# Tuning a minibinder against the ribonuclease VapC

The target is the ribonuclease VapC from Actinomycetes: MFYCDTSALMKLVLEEAESTELKDFLRVEHVLASSEIVRTELVRGALRREPGAHRQVEEALRRVRLLTVNEARLTLAGTVPPIGLRSLDAIHLASALRLRDVLTAFVAYDLRLLDAASALGLPIASPGA

The starting design is a 70-residue minibinder: MPLRITPNDLDPETRRRLEAIAAAHREEVEDMLRRAAAGEDPDFVITDASPAQLLDPEWYDEFLDSFGRR

Predicted structure:
């Protein structure tokens, strides 16, 4: 499956420079996953850019498998290297690690997050970047 | 060894590699989605979408196509 962080999901909700290539890349496999935190991050991010975007967010989230932000995820997220990684990015990384045995790619666009995922042995992609 | 995909075109060889990786995981992914839909895996949010819907290429392509329409 593909794991998409909030920045990747935003490109499916709002038209951005990378959106076309990202969509083409994601057609390779028909399973998307992310973290439950995207219910907050994606809505806030989308509304900041385009006030009417809530429908696109709802449609996106119906198609995405969400990992719960439970004690196991938060405990792992608290220690994933590097320690300077933002807490929400650490939660994405910990969630993707739960899926590592079935992960086709960890899809993100922040270089620090991509480097952290790669250092932990996750396959990474940033289509269109 | 981590797979790093550059931002350029998804060439036919890279596409074949990704499809092979996805195919190798397919049975485990289906088991995972089935257990999650049944509420048997606490790591997944319960959804109203069935595993069959989440694996349906048409339902998935409708999702990807819907973002250009207003």
């Amino acid at each position: 499956m593909f794991y998409c962080d909030t920045s990747a999901l935003m490109k499916l909700v709002l038209e951005e420079a990378e959106s076309t290539e990202l969509k083409d890349f994601l057609r390779v496999e028909h399973v998307l996953a992310s973290s439950e935190i995207v219910r907050t991050e994606l809505v806030r991010g989308a509304l900041r850019r385009e006030p009417g975007a809530h429908r696109q967010v709802e449609e996106a989230l119906r198609r995405v498998r969400l990992l719960t932000v439970n004690e196991a995820r938060l405990t792992l997220a608290g220690t994933v290297p590097p320690i300077g990684l933002r807490s929400l990015d650490a939660i994405h990384l910990a969630s993707a690690l739960r899926l590592r045995d079935v992960l086709t790619a960890f899809v993100a666009y922040d270089l620090r997050l991509l480097d952290a995922a790669s250092a932990l042995g996750l396959p990474i992609a940033s289509p269109g970047a | 060894m981590p797979l790093r995909i550059t931002p350029n075109d998804l060439d036919p060889e890279t596409r074949r590699r990704l499809e092979a990786i996805a195919a190798a995981h397919r049975e485990e992914v289906e088991d995972m989605l089935r257990r999650a839909a049944a509420g048997e895996d606490p790591d997944f949010v319960i959804t109203d979408a069935s595993p069959a819907q989440l694996l349906d290429p048409e339902w998935y392509d409708e999702f990807l196509d819907s973002f250009g329409r207003r």

The site includes a target helix carrying Phe25 and Val28, strands carrying Leu32 and Arg65, and loops around Val102 and Ile124. The structures and binding effects described here all come from computation, and none has been measured. Each mutant is compared with the parent, the best design up to that point.

## 1. L10P+A36D

Binder Leu10, in a loop, packs against target Phe25, while Ala36, in the first helix, makes no lasting contact. Introduced into the binder, L10P+A36D gives a lower predicted affinity.

Asp36 forms a salt bridge with target Arg65, but Pro10 leaves Phe25, and binder Phe44 loses target Leu99. An exposed charge pair probably cannot repay the lost hydrophobic packing.

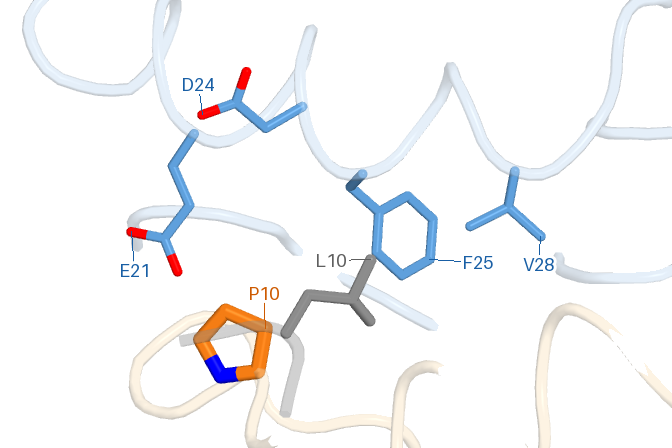
L10P near target Glu21, Phe25 and Val28, with the old side chain gray, the new one orange and target residues blue. These views use one predicted model apiece and draw its polar contacts as dashes; the text counts only contacts that most of the models share.

## 2. A22H+H25T

In the binder's first helix, Ala22 rests on target Glu29. His25 packs on target Val102 and hydrogen-bonds to the backbone of Asp101 and Val102. The short version of the prediction: likely worse binding.

His22 adds a hydrogen bond to Glu29, while Thr25 keeps only the Val102 packing. Threonine may be too short to reach the loop's backbone, and it also suits a helix poorly.

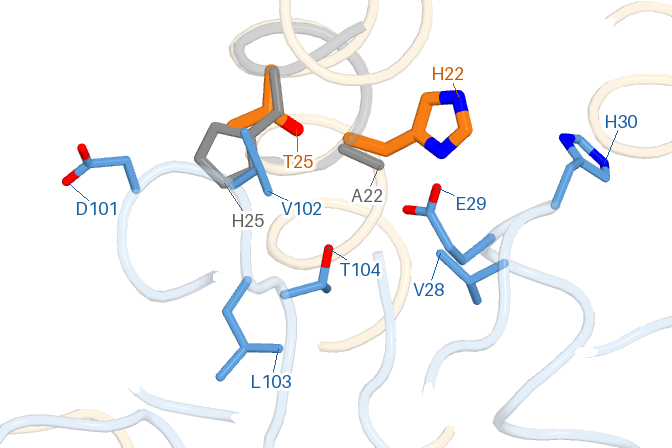
H25T and A22H beside target Glu29, Asp101 and Val102.

## 3. D43A+F67Y

Binder loop residue Asp43 forms salt bridges with target Arg73 and Arg98 and hydrogen bonds with Thr68 and Asn70. Binder Phe67 packs on target Leu12, Val13, Gln56 and Ala60. In the model, D43A+F67Y seems to hurt binding severely.

No reliable complex emerges, so the new contacts cannot be read. Removing a carboxylate from between arginines is a plausible cause, though the hydroxyl added near a hydrophobic patch could contribute.

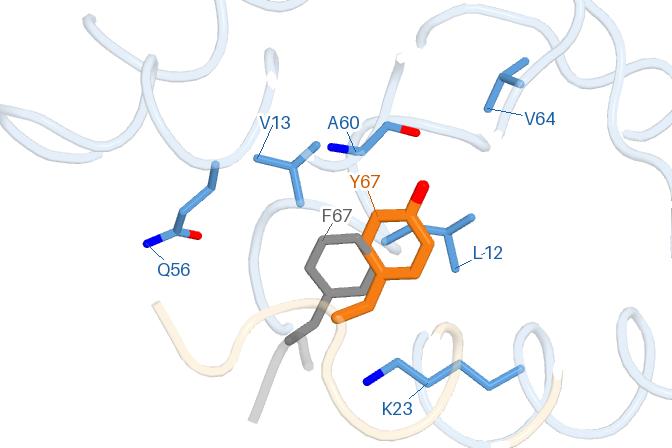
F67Y near target Leu12, Val13, Gln56 and Ala60.

## 4. W59Q+Y60M

In the binder's third helix, Trp59 lies against target Arg63. Tyr60 packs on target His30 and Leu32 and hydrogen-bonds to the backbone of Leu26 and Glu29. With W59Q+Y60M, predicted affinity is conserved.

Gln59 only grazes Arg63, and Met60 keeps the packing without the hydrogen bonds. This suggests that position 60 mainly needs to supply a nonpolar surface.

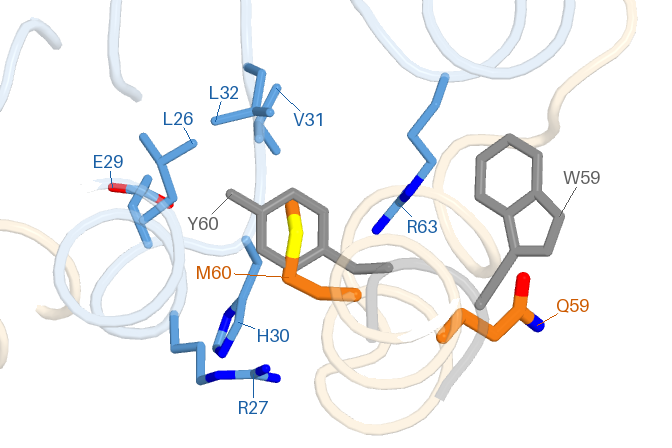
Y60M and W59Q beside target His30, Leu32 and Arg63.

## 5. R4Y+A49L

Both positions lie in binder loops: Arg4 packs on target Ile124, and Ala49 brushes target Arg62. The forecast for R4Y+A49L: likely no change in binding.

Tyr4 makes little contact with Ile124, while Leu49 settles against Arg62. The loss and gain may cancel, or both positions may matter little.

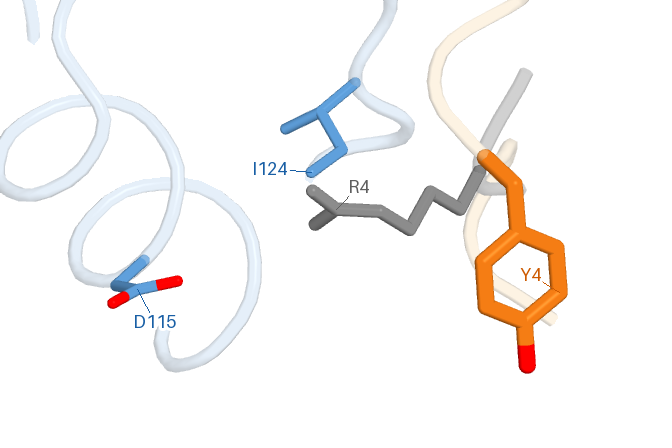
R4Y near target Asp115 and Ile124.

## 6. F44M+L54W

Binder loop residue Phe44 packs on target Leu67 and Leu99, and Leu54, in the second helix, lies on target Arg65. This pair seems not to matter for modelled binding.

Met44 contacts Arg65 and Leu67, and Trp54 spreads over Arg63, Val64 and Arg65. Methionine may be a fair hydrophobic substitute here, but the tryptophan's wider reach brings no net gain.

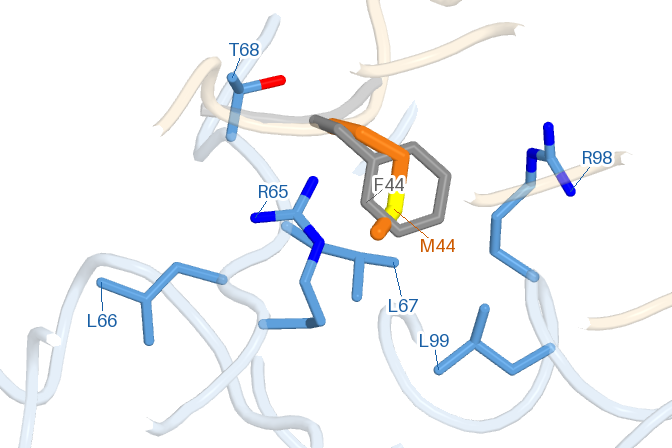
F44M among target Arg65, Leu67 and Leu99.

## 7. I5V+H25K

Binder Ile5 packs on target Phe25 and Ala125, and its backbone pairs with that of Ile124. Binder His25 holds the target's Asp101–Val102 loop. Introduced together, I5V+H25K leaves the computed affinity about the same.

Val5 keeps the packing but loses the backbone bond. Lys25 bonds to the Asp101 backbone and packs on Val102 and Leu103. Unlike threonine, lysine appears long enough to deliver a hydrogen-bond donor to this loop.

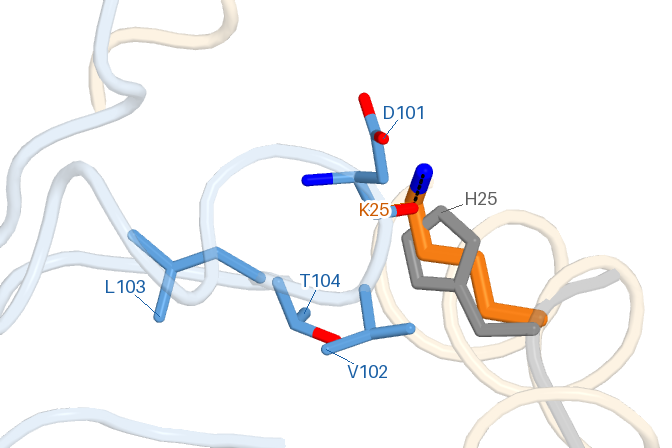
H25K beside target Asp101, Val102 and Leu103.

## 8. A22G+T47I

Binder Ala22 touches target Glu29, and Thr47, in a loop, packs on target Arg65. In short, the prediction is weaker binding.

Gly22 scarcely reaches Glu29 or Thr104, while Ile47 retains the Arg65 contact. Glycine removes a methyl group and tends to loosen helices, making it the likelier cause, although its effect is not isolated.

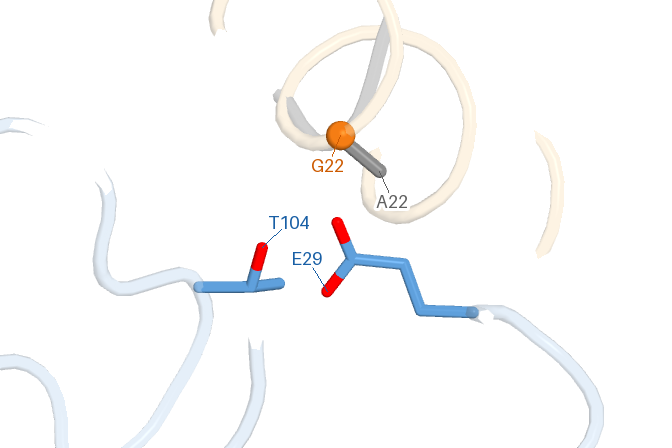
A22G near target Glu29 and Thr104.

## 9. M32L+F44Y

Met32, in the binder's first helix, packs on target Val102, and binder Phe44 covers target Leu67 and Leu99. According to the model, M32L+F44Y seems to hurt binding.

Leu32 only skims Leu99 and Val102, whereas Tyr44 keeps the phenylalanine's contacts. Leucine may lack methionine's reach, or the tyrosine hydroxyl may sit poorly beside the target's leucines.

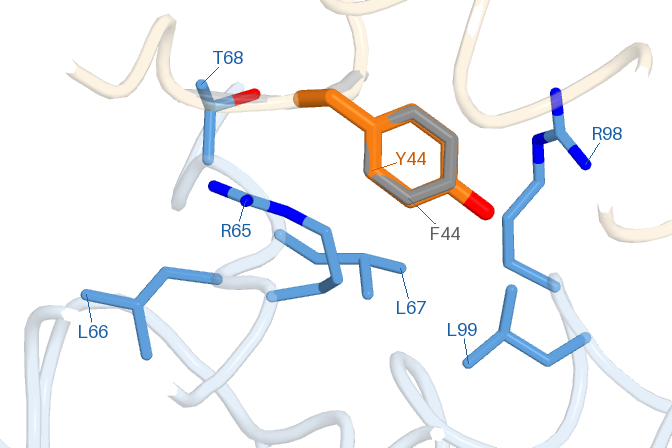
F44Y beside target Leu67, Arg98 and Leu99.

## 10. F44V+F67S

Binder Phe44 sits on target Leu67 and Leu99, and binder Phe67 on the patch around target Leu12. With F44V+F67S in place, predicted affinity is compromised.

The binder shifts position. Val44 contacts Arg98 instead of the leucines, and Ser67 finds no stable partner. Removing both rings probably leaves these nonpolar surfaces poorly covered.

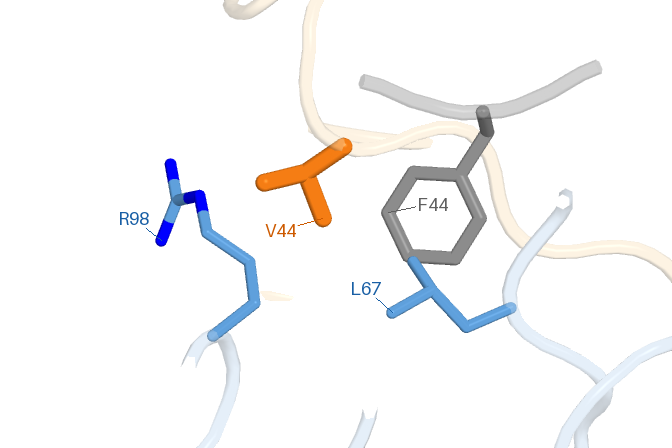
F44V near target Leu67 and Arg98, with the old binder laid onto the new pose.

## 11. A22P+F63I

Binder Ala22 meets target Glu29, while Phe63, in the third helix, packs among target Leu12, Leu32, Ala60 and Arg63. The computed outlook: likely far worse binding.

The model cannot place this mutant with confidence. Proline lacks the backbone NH that a helix needs, and isoleucine is unlikely to fill a phenylalanine's space, so either could be responsible.

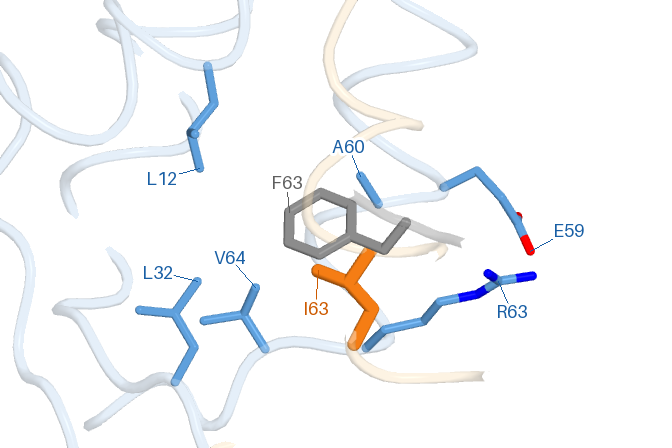
F63I among target Leu12, Leu32, Ala60 and Arg63.

## 12. I5V+Y60M

Binder Ile5 contacts target Phe25, Ile124 and Ala125. Binder Tyr60 packs on target His30 and Leu32 and bonds to the nearby backbone. In the prediction, I5V+Y60M seems to help binding, and this mutant becomes the parent.

Val5 again keeps its packing without the backbone bond. Met60 gives up the hydrogen bonds but reaches Arg63 as well as His30 and Leu32, and binder Trp59 gains target Arg62. Flexible methionine may let the helix settle better. Each mutation appeared earlier in a neutral mutant with a different partner, so neither earns the credit alone.

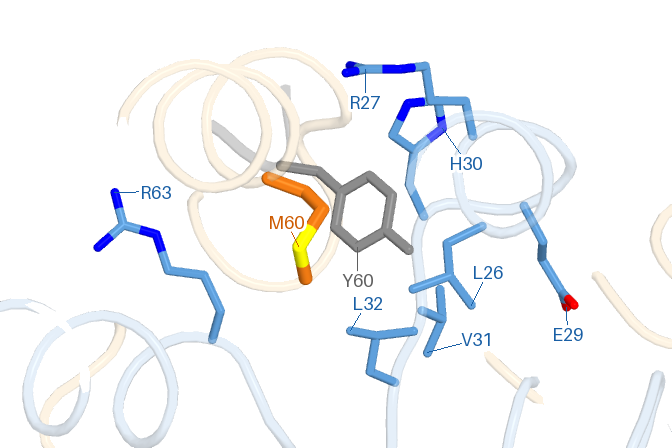
Y60M beside target His30, Leu32 and Arg63.

## 13. R4F+V5I

In the new parent, binder Arg4 lightly touches target Asp115, Ser118 and Ile124, and Val5 packs on target Phe25 and Ala125. Introduced into this parent, R4F+V5I gives an essentially unchanged predicted affinity.

Phe4 grazes Ser126, and Ile5 packs on Phe25. Either branched side chain seems adequate at position 5, and an aromatic at position 4 again finds little to hold.

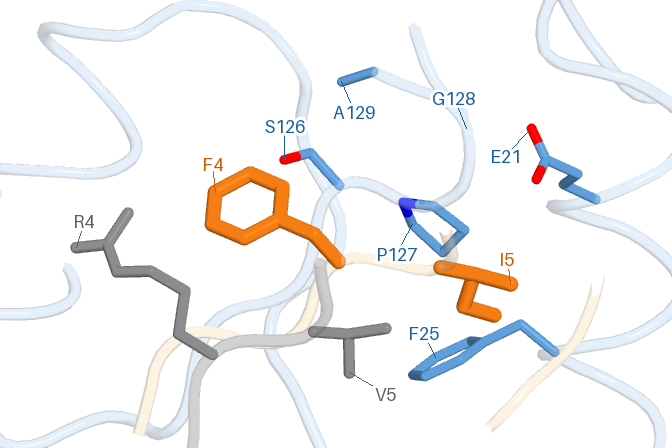
V5I and R4F near target Phe25 and Ser126, with the old binder laid onto the new pose.

## 14. V29L+L54V

Val29, in the binder's first helix, packs on target Val31 and Val102, and binder Leu54 lies on target Arg65. The short version from the model: likely better binding. Both mutations are carried forward.

Leu29 also reaches target Met1, while Val54 keeps Arg65. Elsewhere, binder Arg4 gains a salt bridge with target Asp115 and Asn8 a hydrogen bond with Glu21, though Thr47 and Phe67 lose some packing. Leucine is longer than valine and better suited to a helix, which could explain the gain, but it is not tested alone.

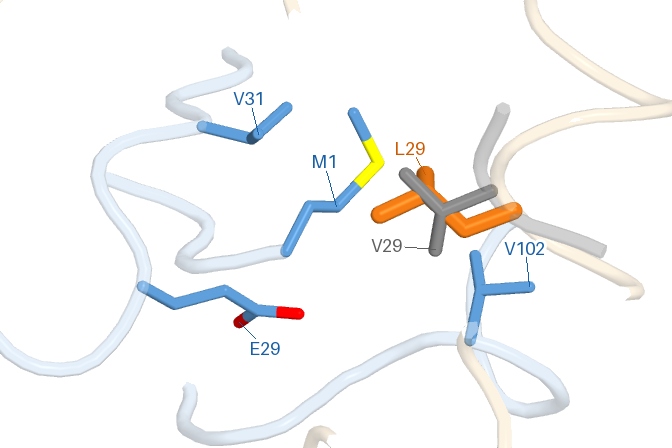
V29L among target Met1, Val31 and Val102.

## 15. N8A+L18S

Binder loop residue Asn8 bonds through its backbone to target Glu21, and Leu18, in the first helix, packs on target Phe25 and Val28. This pair seems to hurt modelled binding badly.

Ala8 has no persistent contact, and Ser18 trades the packing for a hydrogen bond to Glu29. The binder's N-terminal segment also rearranges: Leu3, Arg4 and Val5 lose their hold on target Ile124, Asp115 and Phe25, respectively. Leu18 may be the hydrophobic anchor that positions this stretch.

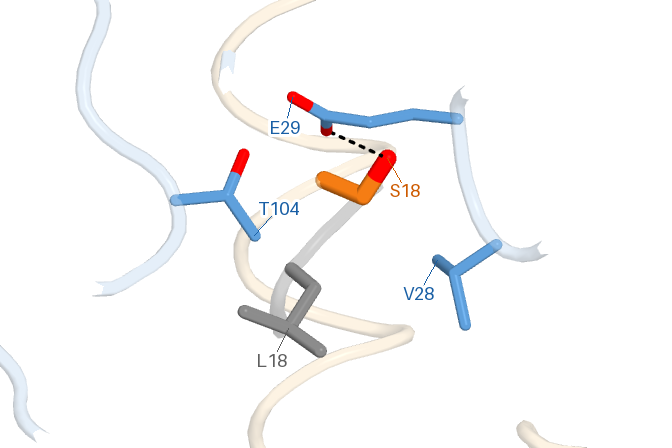
L18S near target Val28 and Glu29, with the old binder laid onto the new pose.

## 16. H25Y+W59Y

Binder His25 now hydrogen-bonds to target Glu29, Thr104 and the Val102 backbone, and packs along Val102 to Thr104. Binder Trp59 packs on target Arg63 and bonds to it through the backbone. With H25Y+W59Y, the expected affinity drops.

Tyr59 keeps these contacts and adds a bond to the Arg62 backbone. Tyr25 retains only the Val102 packing, and the binder's Arg4 loses its salt bridge. As with threonine, the missing hydrogen bonds at position 25 are the likely cost.

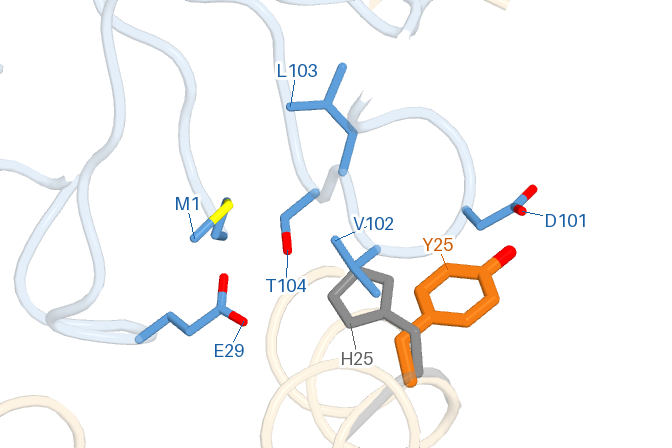
H25Y near target Glu29, Val102 and Thr104.

## What this target wants from a binder

The best design is mutant 14, carrying I5V+V29L+L54V+Y60M. It has a confidently modelled interface and is predicted to bind far better than the start.

Its sequence is: MPLRVTPNDLDPETRRRLEAIAAAHREELEDMLRRAAAGEDPDFVITDASPAQVLDPEWMDEFLDSFGRR

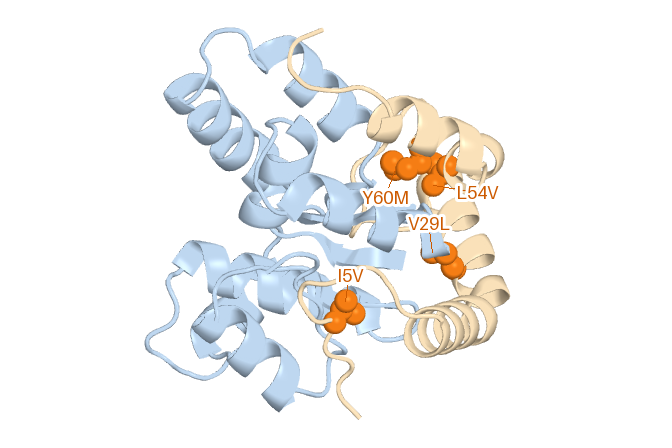
The whole final complex, with the target pale blue, the binder pale orange and side chains that differ from the start as orange spheres.

Because the mutations come in pairs, preferences at single positions are inferences. The predictions favor hydrophobic cover across the site. Binder Val5, Leu10 and Leu18 gather around target Phe25, and Leu29 and Met32 meet target Val102. Binder Phe44, or perhaps methionine, suits target Leu67. In the third helix, Met60 lies on target Leu32 and Phe63 on target Leu12.

They also favor keeping well-placed polar groups: an acidic residue at binder position 43 facing target Arg73 and Arg98, and histidine or lysine at 25 to bond to the loop around target Val102. Position 22 fares best as alanine, while 4, 54 and 59 appear more tolerant.

The predictions disfavor proline or glycine within the first helix, shrinking the large hydrophobic side chains, and giving up packing in exchange for a lone salt bridge or hydrogen bond.